Scientist: The target is a MarR family winged helix-turn-helix transcriptional regulator from Rhodobacterales.

Target sequence: MTKRQEELVALIREIRNGFNRLKSVAEILHSDLEINPSMRAVLQALVIRAPQTVPEIAKAKGVSRQHVQKNMNALLEKRLIQAQGNPDHKRSGLYLPTPAGKKLFAEIQTREEAPMAELAEALATYDVAASVHLLARLNETIETMMEKGI

Starting minibinder: SDEEEEEAKQAIKNGALLYRAMRARARRLEAEGDPRAARARRYARVFGEHFISFALSKGYTFEEFLRRLKKYLSDDDLEDIREIYRAMRRRARR

Here is the predicted structure of the unmutated complex.
């Protein structure tokens, strides 16, 4: 195994370890809210950029359209998102957050302020932006490999 | 289920370590006279409230939760958690 391959193995291990820890923090902060992690991810995508379709969100998140549609339906039922309603809607399948959805996500962000402040201080001397770029490139590369059947 | 119980135990461990770090930061800022100390104490308290609520929602009694925290937290941090819980109970009864 080459040195670069060893470095990638270590990177992938750290991604998994970090995900597990962040999942724990999110469960602690948000377990009493009326939405689960999958619903929160879809709501977040729409709060950041709206309107969007199910295929757009599925591609961005790396999950199936069926998974996204299920969470969209749950969010619609709770009135946290809405379809873009008018005659144009019947061809687009566009969704956006409601005021209640935006408020709920703002509450989630407020709860996350404390651990985010701790992380920001602990990592003040690290180049976090470079890590974001590397991980984005990794995700793009994996997606391309999967589209070509590796 | 065994998987759900193991996930809750792991979340308690991870939450305890984060709470310990937040408390340590708050104490350091206070000892240094840093004006951010009050905010750091508030952050730790707010996180502590969510942490207690999480444990209770998973079926732990408060005493069971404290017993698990003893592996990770100092006696001072444990007493802070007790005080947060008492305050939460007073607000709920009001």
């Amino acid at each position: 195994m080459t040195k670069r391959q060893e470095e990638l193995v270590a990177l992938i291990r750290e991604i998994r370890n970090g995900f597990n820890r962040l999942k724990s923090v999110a469960e602690i902060l948000h377990s009493d809210l009326e939405i689960n992690p999958s619903m929160r991810a879809v709501l977040q995508a729409l709060v950041i950029r709206a309107p969007q379709t199910v295929p757009e969100i599925a591609k961005a998140k790396g999950v199936s359209r069926q998974h996204v549609q299920k969470n969209m339906n749950a969010l619609l039922e709770k009135r946290l998102i809405q379809a873009q309603g008018n005659p144009d809607h019947k061809r687009s399948g566009l969704y956006l957050p409601t005021p209640a959805g935006k408020k709920l996500f703002a509450e989630i962000q407020t709860r996350e302020e404390a651990p985010m402040a701790e992380l920001a201080e602990a990592l003040a001397t690290y180049d976090v932006a470079a890590s974001v770029h590397l991980l984005a490139r990794l995700n793009e590369t994996i997606e391309t490999m999967m589209e070509k059947g590796i | 289920s065994d998987e759900e119980e193991e996930e809750a135990k792991q979340a308690i461990k991870n939450g305890a370590l984060l709470y310990r770090a937040m408390r340590a930061r708050a104490r350091r800022l206070e000892a240094e006279g840093d004006p951010r100390a009050a905010r750091a104490r508030r952050y730790a308290r707010v996180f502590g409230e969510h942490f207690i609520s999480f444990a209770l929602s998973k079926g732990y009694t408060f005493e069971e939760f404290l017993r698990r925290l003893k592996k990770y937290l100092s006696d001072d941090d444990l007493e802070d958690i007790r005080e947060i819980y008492r305050a939460m109970r007073r607000r709920a009864r009001r």

Every structure and binding effect discussed here is computed rather than measured.

What does the first step, M22A with F47S in the binder, do?

Colleague: It brings a large predicted loss. In the starting design, M22 on helix 1 rests against target A114, and F47 on helix 2 covers target I28 and L29. The variant cannot be placed reliably. Removing so much nonpolar surface is the likely cause, though the two mutations cannot be separated.

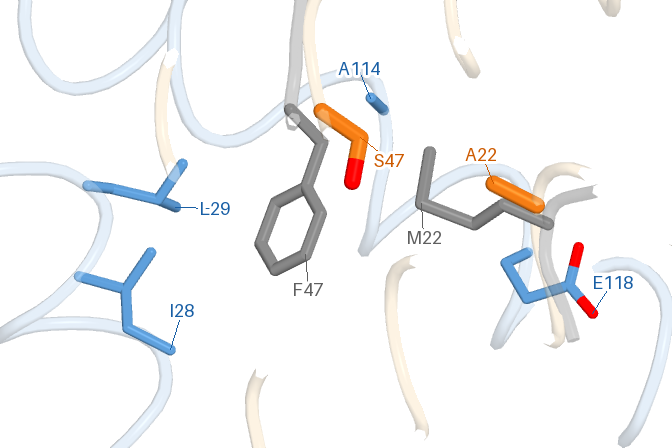
M22A and F47S overlaid on the starting pose, with old side chains gray, new ones orange, and target I28, L29, A114 and E118 blue. Throughout, dashed lines are the polar contacts of just the one model drawn; some don't hold up in repeat predictions, and the text doesn't count them.

Scientist: What about S57R?

Colleague: That is superior by the score and becomes the parent, the design that further mutations build on. On helix 2, serine only grazes target S31, while the longer arginine lies against both S31 and D32. Its reach and positive charge plausibly suit this acidic loop.

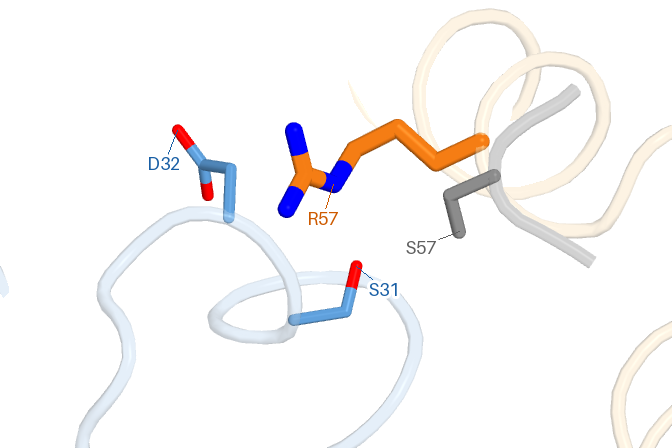
S57R beside target S31 and D32.

Scientist: And R57N at that same position?

Colleague: A predicted loss, so arginine stays. The shorter, neutral asparagine hardly reaches target S31 and D32, and binder A11 also loses contact with target S24.

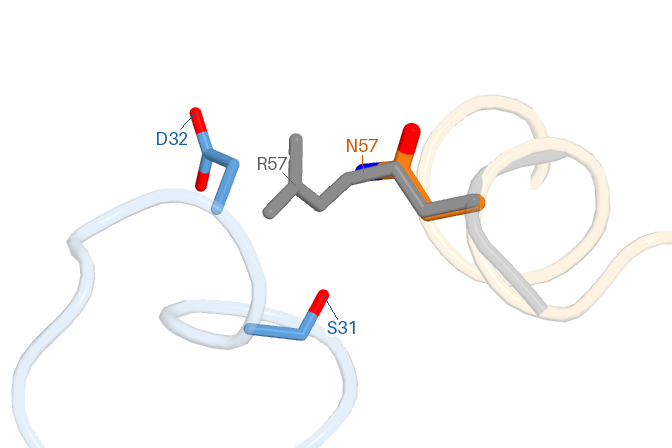
R57N with target S31 and D32.

Scientist: How do A11V and F54Y fare together?

Colleague: They give a predicted gain, and both carry forward. On helix 1, valine keeps alanine's contact with target S24 and adds I28, a natural partner for its methyl groups. On helix 2, tyrosine meets target E27 and I28 as phenylalanine does. Binder R57 also gains a hydrogen bond to target S31. Either mutation could be responsible.

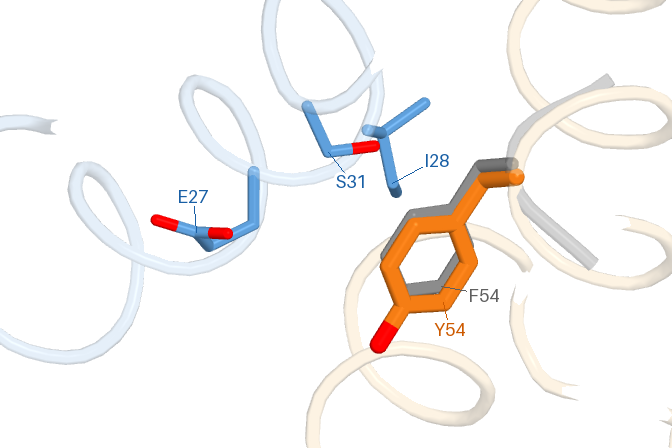
F54Y near target E27, I28 and S31.

Scientist: What comes of L18G, Y43F, F47W and F51H?

Colleague: The variant is far inferior by the score. Glycine gives up leucine's contact with target V25 and may loosen helix 1, where M22 leaves target A114 and E118. On helix 2, F43 trades target A117 for E118, W47 adds V25, and H51 stays on I28. The lost helix 1 packing is one plausible cause.

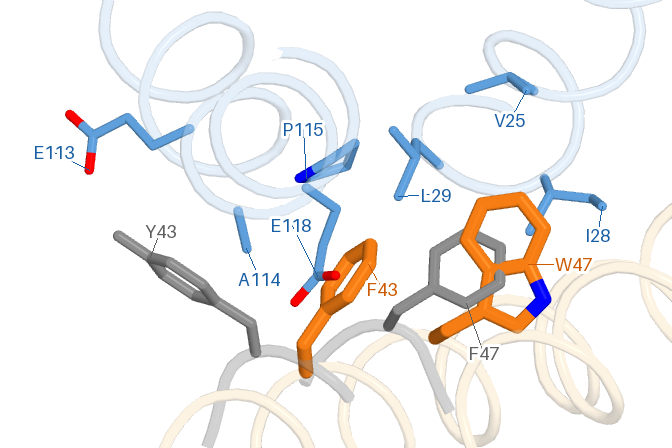
Y43F and F47W among target V25, I28, L29, A114 and E118.

Scientist: And R25D, Y43F, H50D and F51Y?

Colleague: That step is a predicted loss. R25 on helix 1 lies against target E118 and E121, whereas aspartate puts a negative charge near E118, probably repelling it. D50 on helix 2 keeps target L29 but loses R111. Binder F43 and Y51 retain their partners, while L18 shifts from target V25 to E118.

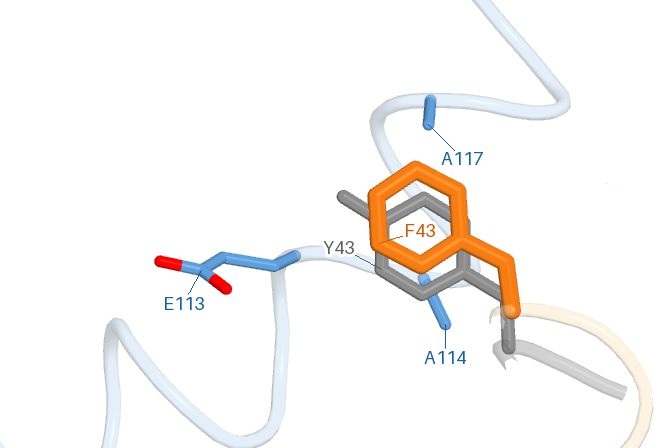
Y43F beside target E113, A114 and A117.

Scientist: What happens with L18K and M22R?

Colleague: A large predicted loss follows, with no dependable placement of the binder. In the parent, L18 meets target V25, and M22 meets A114 and E118. Two charged side chains may be costly to bury on this partly nonpolar surface.

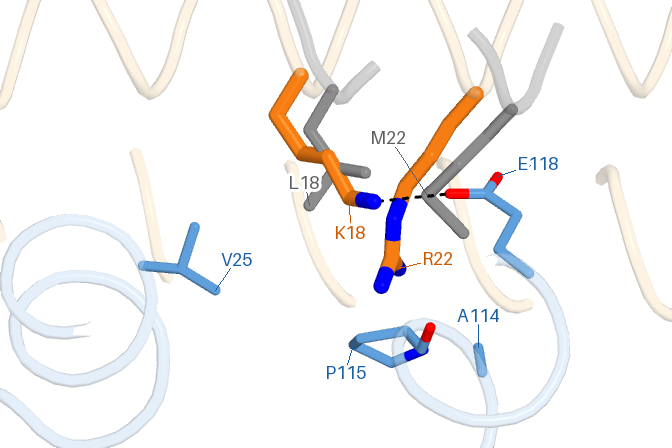
L18K and M22R with target V25, A114, P115 and E118.

Scientist: How about N14Y, R25H, H50V and R57H?

Colleague: By the score, that is much inferior. Y14 on helix 1 reaches target R21 but gives up asparagine's hydrogen bond to S24. H25 hydrogen-bonds to target E121 but leaves E118, and H57 loses both the S31 hydrogen bond and the D32 contact. V50 adds target I28, but the lost polar contacts may outweigh that.

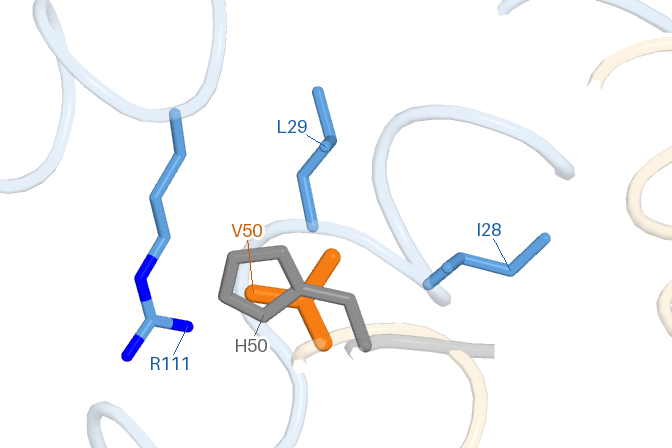
H50V near target I28, L29 and R111.

Scientist: What do Q10A, R36V, F51I and R57H give?

Colleague: A large predicted loss. Valine removes the salt bridge from R36 on helix 2 to target E121, and binder L18 comes off target V25. Both could matter, since less changes elsewhere: A10 still skims target S24, I51 keeps I28, and H57 contacts D32 while hydrogen-bonding to the S31 backbone.

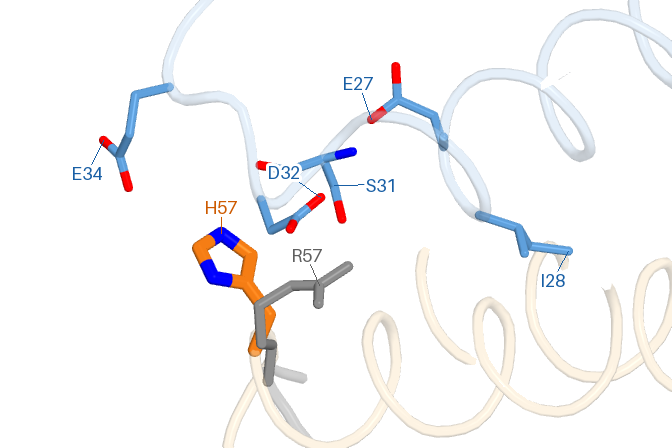
R57H with target E27, I28, S31, D32 and E34.

Scientist: And L18D, A21P, M22I and F51V?

Colleague: This combination is far inferior by the score, and its bound arrangement is uncertain. Aspartate brings charge to the position facing target V25. Proline replaces an alanine that just brushes target E118, and may distort helix 1. The other mutations reshape side chains facing target A114, E118 and I28, so no single cause can be assigned.

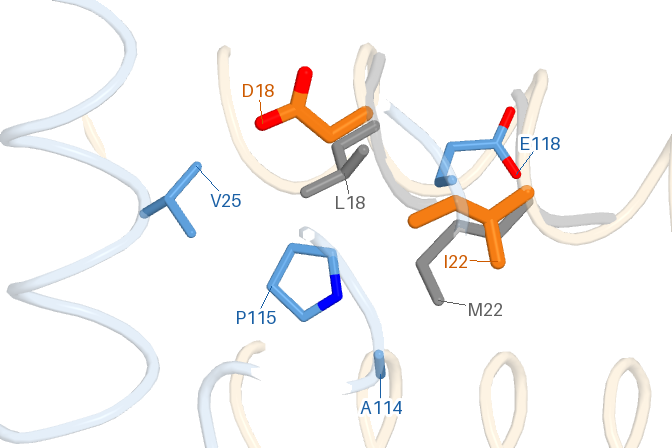
L18D and M22I overlaid on the parent's pose, with target V25, A114, P115 and E118.

Scientist: What about V11A with R57S?

Colleague: Restoring those starting residues produces a predicted loss. Alanine only skims target S24 and I28, and serine has no lasting contact with the loop, which suggests that reach matters. Binder R36 also loses its salt bridge to target E121.

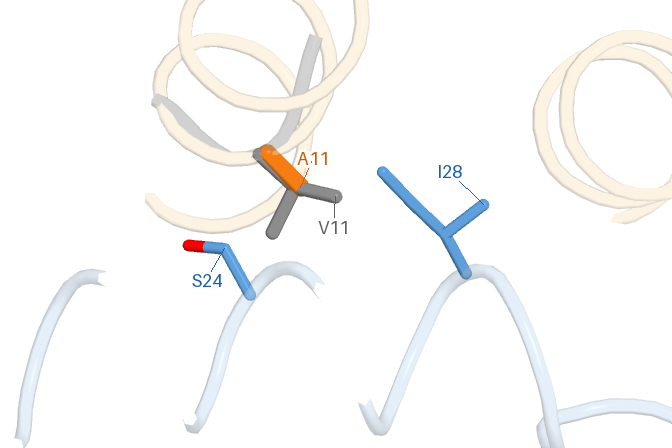
V11A beside target S24 and I28.

Scientist: What does M22R do alone?

Colleague: It causes a large predicted loss. Arginine forms a salt bridge with target E118, but methionine's packing on A114 disappears. Binder L18 also leaves target V25, and R25 stops packing against E118 and E121. One new charge pair apparently cannot repay the disturbance around it.

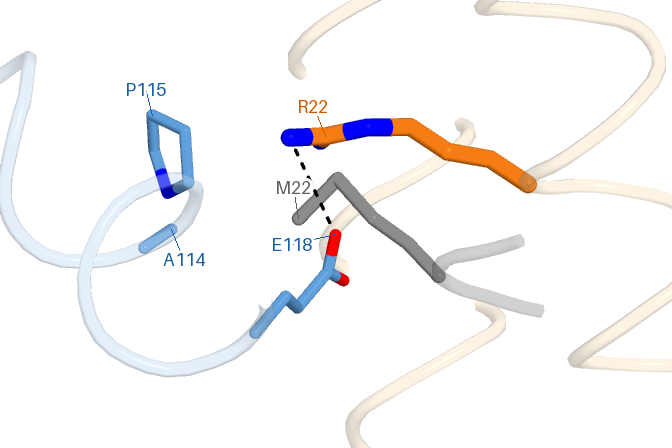
M22R near target A114, P115 and E118.

Scientist: How do L18F, Y43N, H50Y and M88I fare?

Colleague: They are superior by the score, and all four enter the parent. The larger F18 spans target V25 and P115, while Y50 adds I28 to L29 and R111. N43 keeps target A114, leaves A117 and hydrogen-bonds to E118. Position 88, on helix 4, makes no lasting contact either way.

Nearby, binder R25 gains a salt bridge to target E118, and binder V46 meets A114 as M22 leaves it, though R57 loses its hydrogen bond. Broader nonpolar coverage and better pairing with E118 may explain the result, but no mutation is isolated.

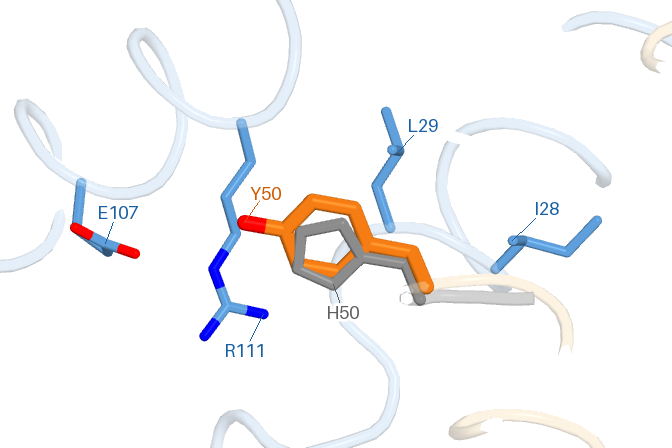
H50Y among target I28, L29, E107 and R111.

Scientist: What follows from R39K, F47H, Y50I and Y54N?

Colleague: The predicted loss is large, and no reliable complex emerges. R39 on helix 2 scarcely reaches target E118 in the parent. The likelier cause is replacing three rings around target I28 with smaller or more polar side chains.

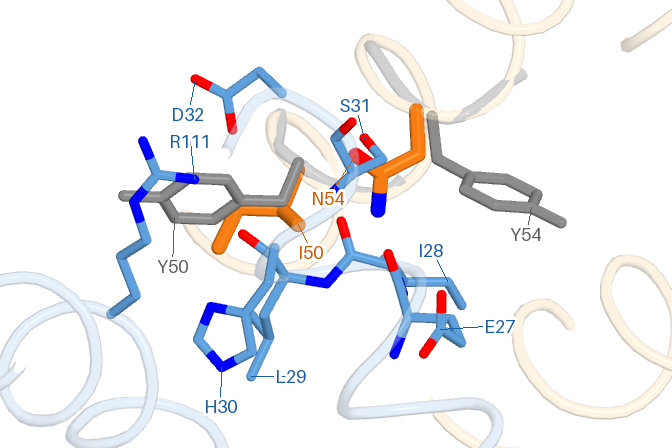
Y50I and Y54N overlaid on the parent's pose, with target E27, I28, L29, S31 and R111.

Scientist: And F47W with Y54H?

Colleague: They are about level by the score, so the parent stays. Tryptophan adds target V25 and P115 to I28 and L29. Histidine hydrogen-bonds to target E27 but leaves S31, while binder Y50 loses target I28 and R57 loses S31. These changes may cancel out.

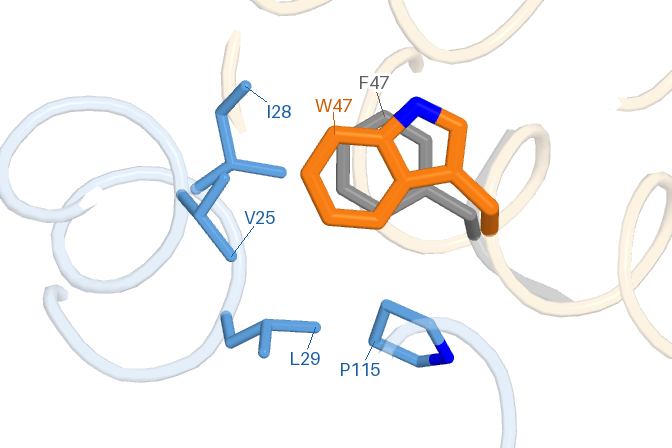
F47W with target V25, I28, L29 and P115.

Scientist: What about F18I and Y50R?

Colleague: That pair is far inferior by the score. Isoleucine loses target P115 and hardly reaches V25. R50 keeps tyrosine's partners and forms salt bridges with target D32 and E107, but sits near the positive R111. Lost packing, repulsion or both may be responsible.

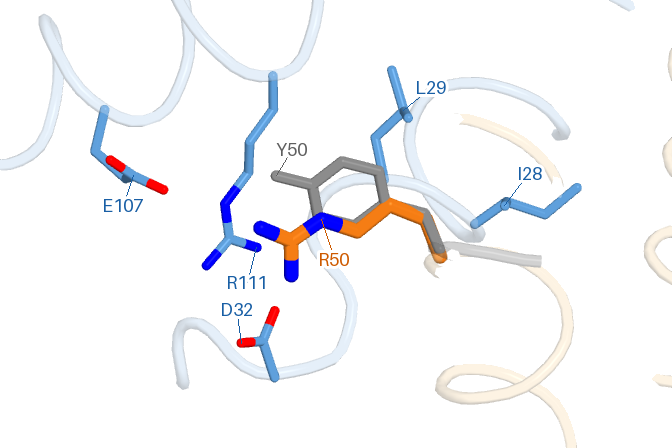
Y50R among target I28, L29, D32, E107 and R111.

Scientist: How does R57N fare in this parent?

Colleague: There is essentially no predicted change, and arginine is kept. Asparagine only grazes target S31 and D32 and loses the D32 salt bridge. The contacts do not explain why this mutation is tolerated here but costly in the earlier parent.

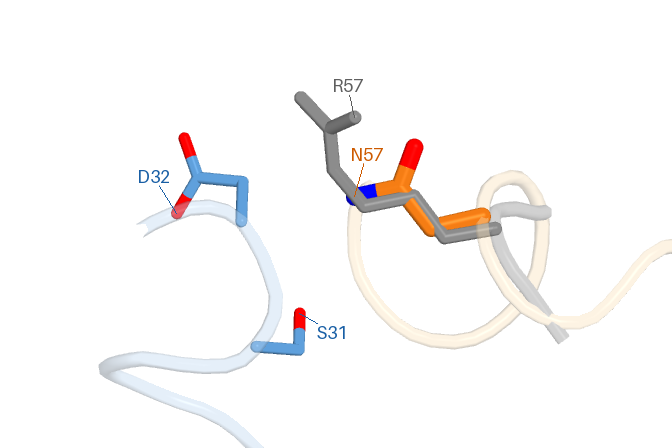
R57N beside target S31 and D32.

Scientist: Which design is best overall?

Colleague: The one carrying A11V, L18F, Y43N, H50Y, F54Y, S57R and M88I. It is far superior to the start by the score, with a confidently predicted interface.

Its sequence is: SDEEEEEAKQVIKNGALFYRAMRARARRLEAEGDPRAARARRNARVFGEYFISYALRKGYTFEEFLRRLKKYLSDDDLEDIREIYRAIRRRARR

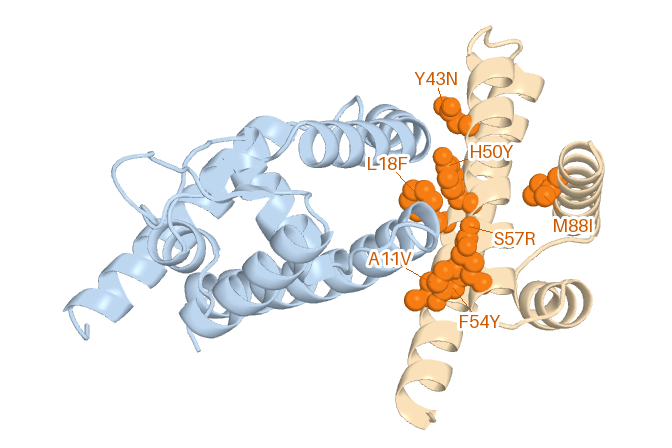
The final complex, with the target pale blue, the binder pale orange and side chains that differ from the start as orange spheres.

Scientist: What does this target want from a binder?

Colleague: The predictions favor broad nonpolar coverage of target V25, I28, L29 and P115, supplied by binder V11 and aromatic rings at 18, 47, 50, 51 and 54. Around that patch they favor polar partners: binder N14 for target S24, N43 for E118, and R25 and R36 for the acidic E118 and E121 region. Arginine at 57 suits the target's S31 and D32 loop, though its benefit depends on the parent.

They also favor keeping methionine at binder position 22, where arginine alone is costly. With less certainty, because the mutations come in groups, they argue against small or charged residues at 18, an acid at 25, proline within helix 1, and stripping the rings from around target I28.